The target is CHU_0465, a UPF0102 family protein from Cytophaga, and the sequence used may be a single domain of it.

Target sequence: MEHIQKGIAGEQKACAFLEQQGYKIIEKNLRIGKGEIDLIAVHNNCMCFIEVKYRKHNRYGFPEEFVTQKKLLKIQETAEAYIYTVNWQGRIRFDVVAITGEELPVHLMDVTL

The binder is a 120-residue nanobody, starting from this sequence: QVQLQESGGGLVQAGGSLRLSCAASGSNLSRNNTGWYRQAPGKQRELVAAITRGGIIIYANSVKGRFTISRDNAANTVYLQMNSLKPEDTAVYYCNVLKRLPGGWYKFYWGQGTQVTVSS

Modelled complex:
């Protein structure tokens, strides 16, 4: 079982989950410079920059295991470049969608505050 | 409170060069995302170049290799060096700052613009 196949399946699962919650996916696997963003979606006039994370099972220490502070800063820099590209003015949000096997995805909203 | 003042526009022959400057007050450009947009008559304002507070540089495809954005943090000024100018580059050029506001909001602040006219 390849990491690439798991990543694609997880991204697809995250997209389906978010779309069921009313999110409109507008970008996948965005790259600007050295920065990467897994998903970009719009919901209620908020542009959401979403990191998709895999985990094998539910273990303690979840906040630190999902996204490091260094990773969040990189995502924010990349998002600001994207905002320039699309001329977005308004609210943005940084989220994590965690995928655990066949369980329902966990959506952690607004993780950079 | 953010105030941006462009200068350096003018009339130039095709193939020539101009350097635009944007001096800021009320905002520290080194802590903000800054850039240049342009607007030709009857067209929407479009990105030309930007430099993010983290140092990512973005150029529109139409200007890559001809234009260079730079920032002088001590002078609180952003520059656009425009080489190999074409008549299609004729537009009003706007300096801008993209600021992060409380609550996760982002807003562009704009200068008054400087006219660049490239004659054939």
């Amino acid at each position: 079982m390849e990491h690439i196949q798991k990543g694609i399946a997880g991204e697809q699962k995250a997209c389906a989950f978010l779309e069921q919650q009313g999110y409109k996916i507008i970008e996948k696997n965005l790259r600007i410079g050295k920065g990467e963003i897994d998903l970009i979606a719009v919901h209620n006039n908020c542009m959401c920059f979403i990191e998709v994370k895999y985990r094998k099972h539910n273990r303690y220490g979840f906040p630190e295991e999902f996204v490091t502070q260094k990773k969040l800063l990189k995502i924010q820099e990349t998002a600001e470049a994207y905002i320039y590209t699309v001329n977005w003015q308004g609210r943005i949000r940084f989220d994590v969608v965690a995928i655990t096997g066949e369980e329902l995805p966990v959506h952690l909203m607004d993780v950079t505050l | 409170q953010v105030q941006l003042q462009e200068s350096g526009g003018g009339l130039v022959q095709a193939g020539g060069s101009l350097r635009l400057s944007c001096a800021a007050s009320g905002s520290n450009l080194s802590r903000n995302n800054t850039g240049w947009y342009r607007q030709a008559p009857g067209k929407q304002r479009e990105l030309v170049a930007a430099i993010t507070r983290g140092g990512i540089i973005i150029y529109a495809n139409s200007v890559k290799g001809r234009f260079t954005i730079s920032r002088d943090n001590a002078a609180n000024t952003v520059y656009l060096q425009m080489n190999s100018l074409k008549p299609e580059d004729t537009a009003v050029y706007y300096c801008n700052v993209l600021k992060r506001l409380p609550g996760g909001w982002y807003k562009f602040y704009w200068g008054q613009g400087t006219q660049v006219t490239v004659s054939s």

Numbering runs sequentially along each chain, not by an antibody scheme. The starting site is a target helix bearing Q76, E80 and Y84, the following loop with N87 and Q89, and a strand beginning at R91. Each candidate carries binder substitutions and is compared with the parent, the best design so far. All structures and changes in binding are computed predictions, and none has been confirmed by measurement.

The first candidate combines I to F at position 58, R to W at position 100 and F to L at position 108, and scores far below the parent. It has no reliable pose. In the parent, CDR2 residue I58 rests on target A81, while in CDR3, R100 hydrogen-bonds to target Q76 and F108 covers target Y84, N87 and Q89. Losing the flexible donor or the ring could be responsible.

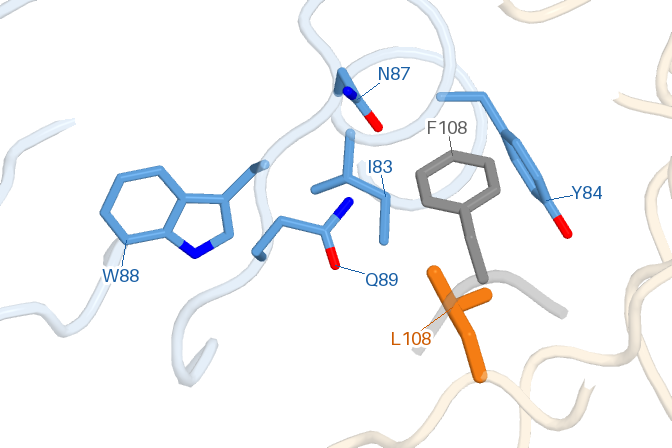
F to L at position 108 beside target Y84, N87 and Q89, with the old side chain gray, the new one orange and target residues blue. Throughout, dashed lines are the polar contacts of just the one model drawn; the text goes by what most predictions agree on, which may be fewer bonds.

With G to K at position 54, L to I at position 98 and F to M at position 108, predicted binding is greatly reduced. K54 in CDR2 reaches target E77, but I98 in CDR3 loses target I83, and M108 loses target Y84. Binder G35, Y37 and I56 also give up contacts, suggesting a looser fit that the lysine cannot offset.

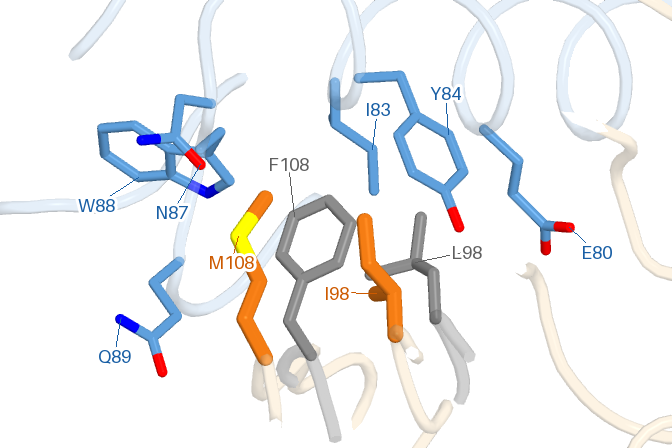
F to M at position 108 and L to I at position 98 near target I83, Y84 and Q89.

Pairing G to L at position 54 with L to T at position 98 is predicted to be highly damaging. No dependable complex emerges. Binder G54 only grazes target E77, but L98 lies against target I83 and Y84, a hydrophobic surface that a short, polar threonine would probably cover poorly.

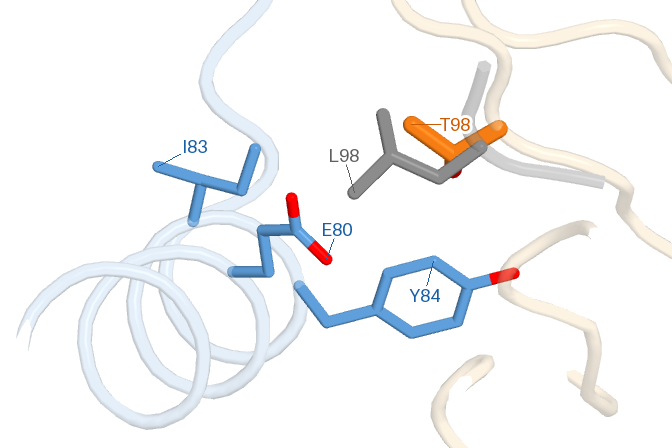
L to T at position 98 with target E80, I83 and Y84.

The next candidate, N to K at position 33 with G to Q at position 103, scores well below the parent. Its placement is uncertain. N33 in CDR1 normally hydrogen-bonds to target E80 and Y84, and the backbone of G103 in CDR3 to target R91. Lysine complements glutamate in charge but may be too long here, and glutamine may restrict the loop.

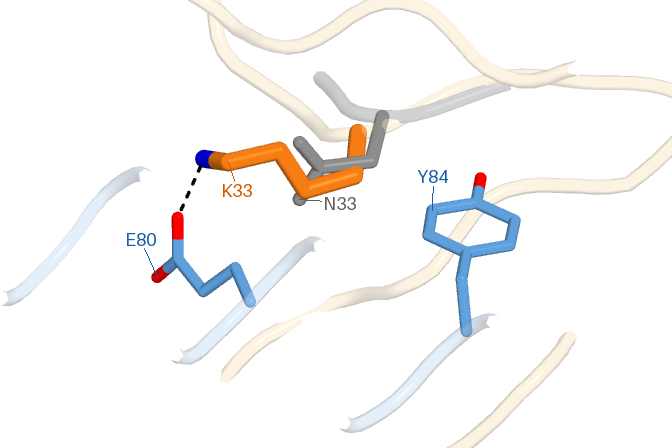
N to K at position 33 beside target E80 and Y84.

Predicted binding is sharply reduced by I to L at position 56, N to I at position 96 and Y to L at position 106. The modelled binder finds no settled position. The parent's I56 touches target E77 and A81, N96 hydrogen-bonds to target Y84, and Y106 to target Q76 and E80. Aliphatic side chains cannot make these bonds, although the cost of each substitution is unknown.

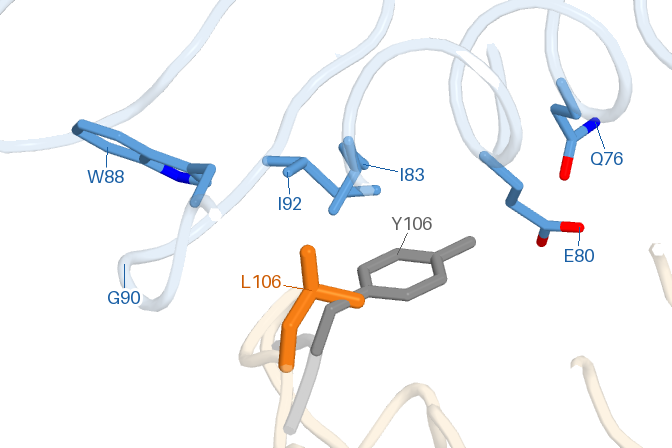
Y to L at position 106 among target Q76, E80, I83 and I92.

Together, G to M at position 35 and R to Y at position 53 are predicted to be very damaging. No pose is convincing. Tyrosine cannot keep the salt bridge from R53 in CDR2 to target E80, and methionine may crowd the spot where the backbone of G35 in CDR1 bonds to target Y84.

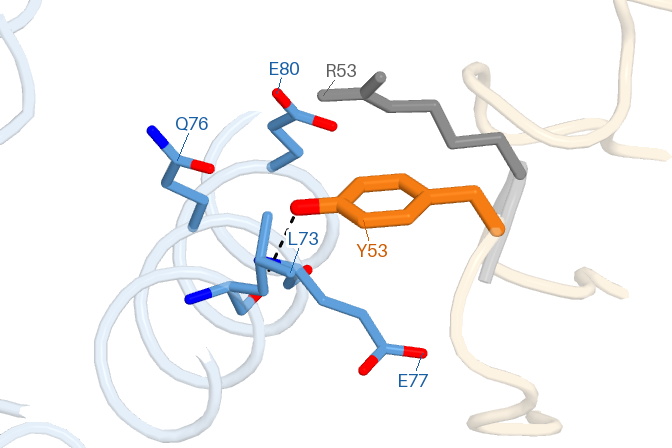
R to Y at position 53 near target Q76, E77 and E80.

A candidate with G to W at position 35, I to V at position 58 and F to Y at position 108 scores far lower than the parent. It also lacks a trustworthy pose. Bulk at position 35 may again obstruct target Y84. Valine offers target A81 less surface, and tyrosine adds a hydroxyl to a ring packed against the target loop.

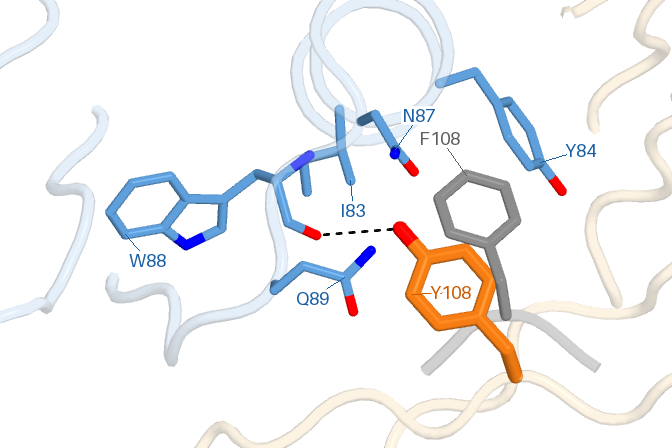
F to Y at position 108 with target Y84, N87 and Q89.

With I to F at position 58, L to E at position 101 and Y to F at position 106, predicted binding is improved. The binder shifts on the target. F58 spans target A81 and Y84. F106 gives up the tyrosine's bonds to target Q76 and E80, instead packing on target I92 and F94 and pairing its backbone with I92, a setting that suits a nonpolar ring. Position 101 in CDR3 makes no lasting contact before or after.

Framework residues Y37 and R45 gain contacts with target Q89 and N87, respectively, while binder N33 and T34 lose backbone bonds to target Y84. F58 also appeared in the first candidate, so its value may depend on its partners. All three substitutions pass into the new parent, with none individually credited.

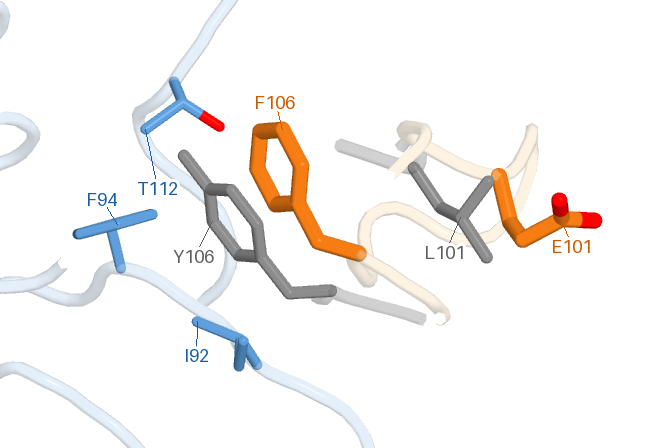
Y to F at position 106 and L to E at position 101 with target I92, F94 and T112, the old binder laid onto the new pose.

Against this parent, N to L at position 33 with L to A at position 98 scores far lower. No clear binding mode is found. Leucine cannot reproduce the hydrogen bonds from binder N33 to target E80 and Y84, and alanine probably falls short of target I92, where L98 now rests.

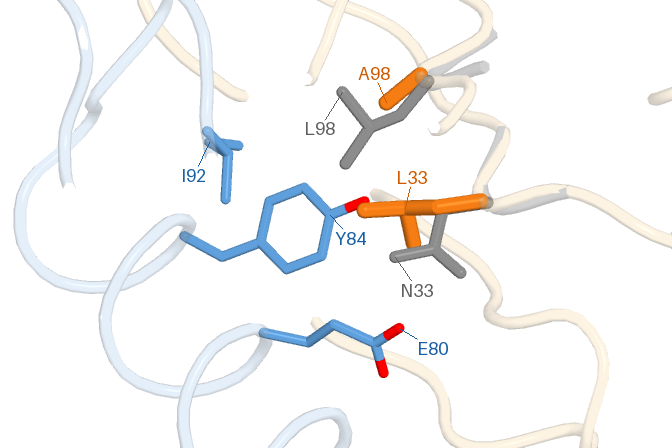
N to L at position 33 and L to A at position 98 near target E80, Y84 and I92, overlaid on the parent's pose.

Combining T to I at position 52 with L to N at position 98 leaves predicted binding much reduced. The docking is unreliable. T52 in CDR2 lies against target E80, and L98 against target I92. The candidate would put a hydrophobe beside the acid and an amide beside the hydrophobe, both plausible mismatches.

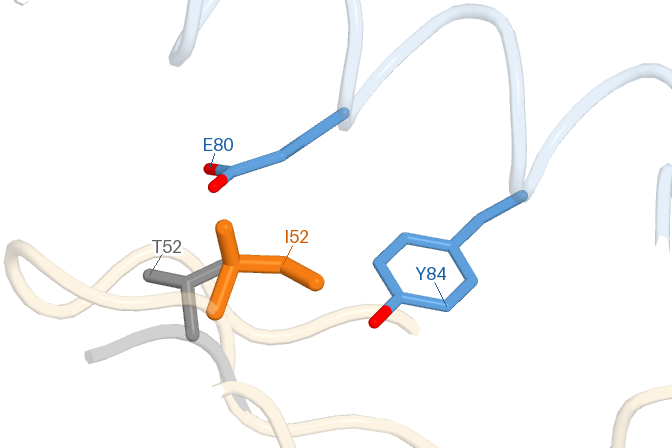
T to I at position 52 beside target E80 and Y84, overlaid on the parent's pose.

The set of A to G at position 50, L to W at position 98 and R to S at position 100 is predicted to be severely damaging. No firm pose results. Glycine removes the CDR2 methyl group touching target Y84, and tryptophan may be too large beside target I92. Serine would forfeit the charge and reach with which R100 now engages target D110, T112 and L113.

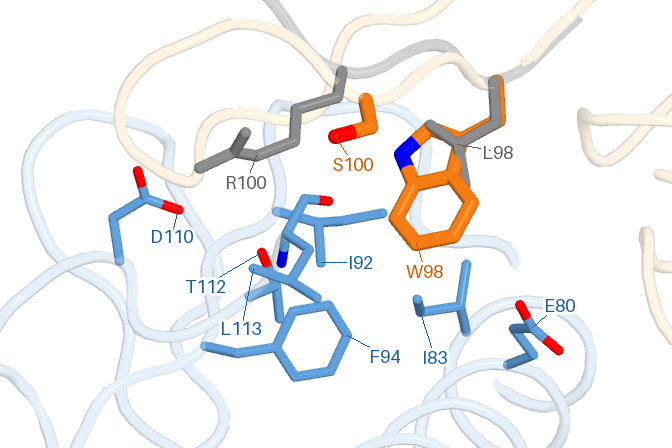
L to W at position 98 and R to S at position 100 with target I92, D110 and T112, overlaid on the parent's pose.

A to S at position 50, I to L at position 56 and G to P at position 104 together score far below the parent. The complex is poorly defined. Binder I56 and G104 scarcely meet the target, so their contacts explain little. Proline may distort CDR3, or serine may sit less well than alanine against target Y84.

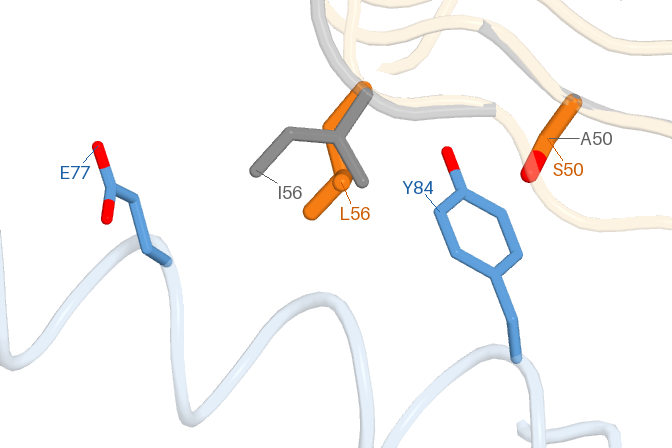
I to L at position 56 and A to S at position 50 near target E77 and Y84, overlaid on the parent's pose.

The pair I to R at position 56 and W to E at position 105 is predicted to be advantageous. R56 turns a marginal contact into a hydrogen bond with the backbone of target E77. In CDR3, W105 lay on target C46, R91 and R93, whereas E105 packs on both arginines and forms salt bridges with them. Binder R45 gains packing on target Q89, though R100 loses its salt bridge to target D110. Charge matching is a likely reason for the gain, but neither substitution is tested alone. Both are carried forward.

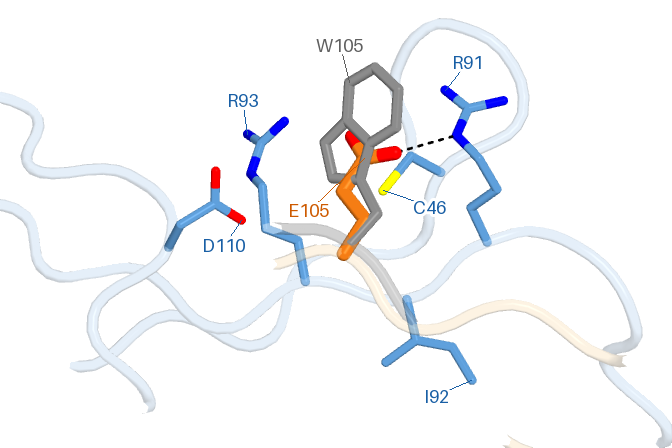
W to E at position 105 with target C46, R91 and R93.

Predicted binding is essentially unchanged by R to N at position 53 with G to L at position 103. Since the shift in pose, both binder positions are peripheral. R53 skims target L73 and Q76, N53 skims target E80, and either residue at 103 only brushes target D110. Binder R100 regains its salt bridge without evident benefit, and the parent is retained.

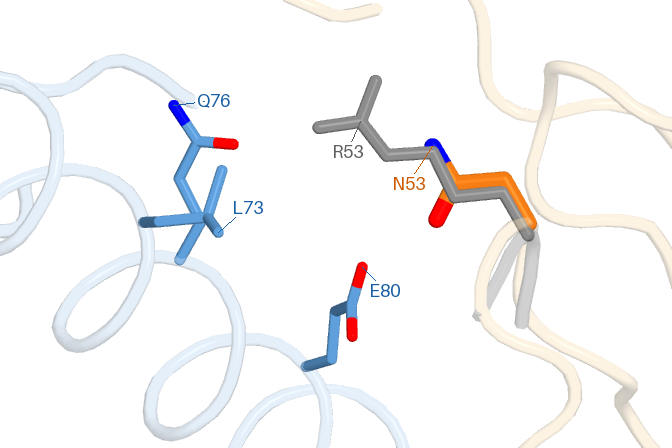
R to N at position 53 near target L73, Q76 and E80.

A candidate carrying N to W at position 33 and F to Y at position 108 scores far below the parent. Its pose cannot be trusted. Tryptophan is probably too bulky to reproduce the bonds from N33 to target E80 and Y84, and the added hydroxyl may disturb the packing of F108 on target Q89.

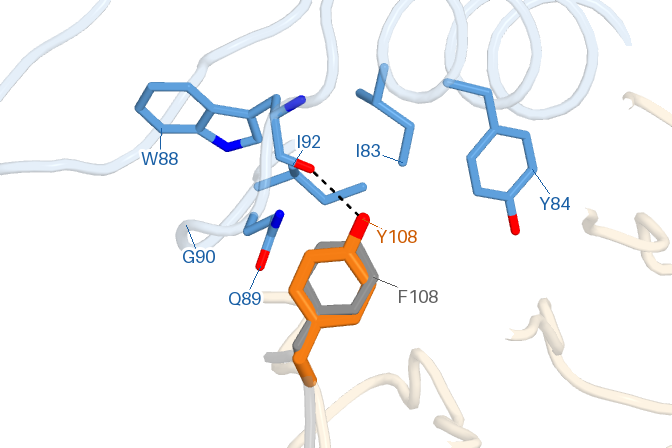
F to Y at position 108 with target Y84, W88 and Q89.

N to L at position 33, F to W at position 106 and F to L at position 108 are jointly predicted to be highly damaging. No credible arrangement is obtained. L33 lacks the bonding amide, W106 may overfill the space beside target F94, and L108 offers target Q89 no flat ring.

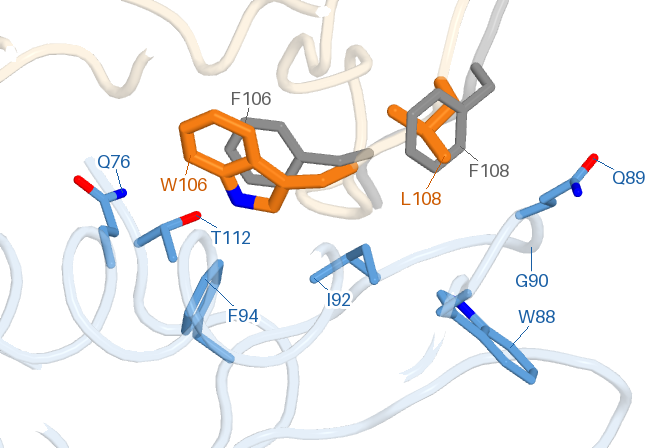
F to W at position 106 and F to L at position 108 among target Q89, I92 and F94.

The best design overall retains R56, F58, E101, E105 and F106. It scores far above the starting nanobody and has a confidently predicted interface.

Final sequence: QVQLQESGGGLVQAGGSLRLSCAASGSNLSRNNTGWYRQAPGKQRELVAAITRGGRIFYANSVKGRFTISRDNAANTVYLQMNSLKPEDTAVYYCNVLKREPGGEFKFYWGQGTQVTVSS

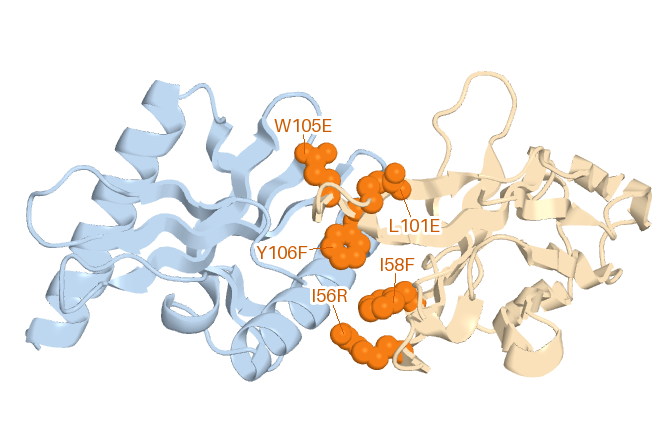
The final complex, with the target pale blue, the binder pale orange and side chains that differ from the start as orange spheres.

Along the target helix, the predictions favor a compact hydrogen-bonding residue at binder position 33 for E80 and Y84, a small residue at 50 and an aromatic ring at 58 against Y84, and a long donor at 56 for the backbone of E77. The target loop at N87 and Q89 is held by binder F108 and framework residues Y37, R45, L47 and W110. On the target strand, they favor an acid at binder position 105 for R91 and R93, leucine at 98 against I92, and phenylalanine at 106 against F94, its backbone paired with I92. Binder R100 extends the interface to target T112 and L113.

Replacing binder N33, L98 or F108, shortening or aromatizing R100, or adding bulk at G35 always accompanies a large predicted loss and is best avoided, although every such substitution comes with others. Binder positions 53 and 103 appear more permissive in the final pose.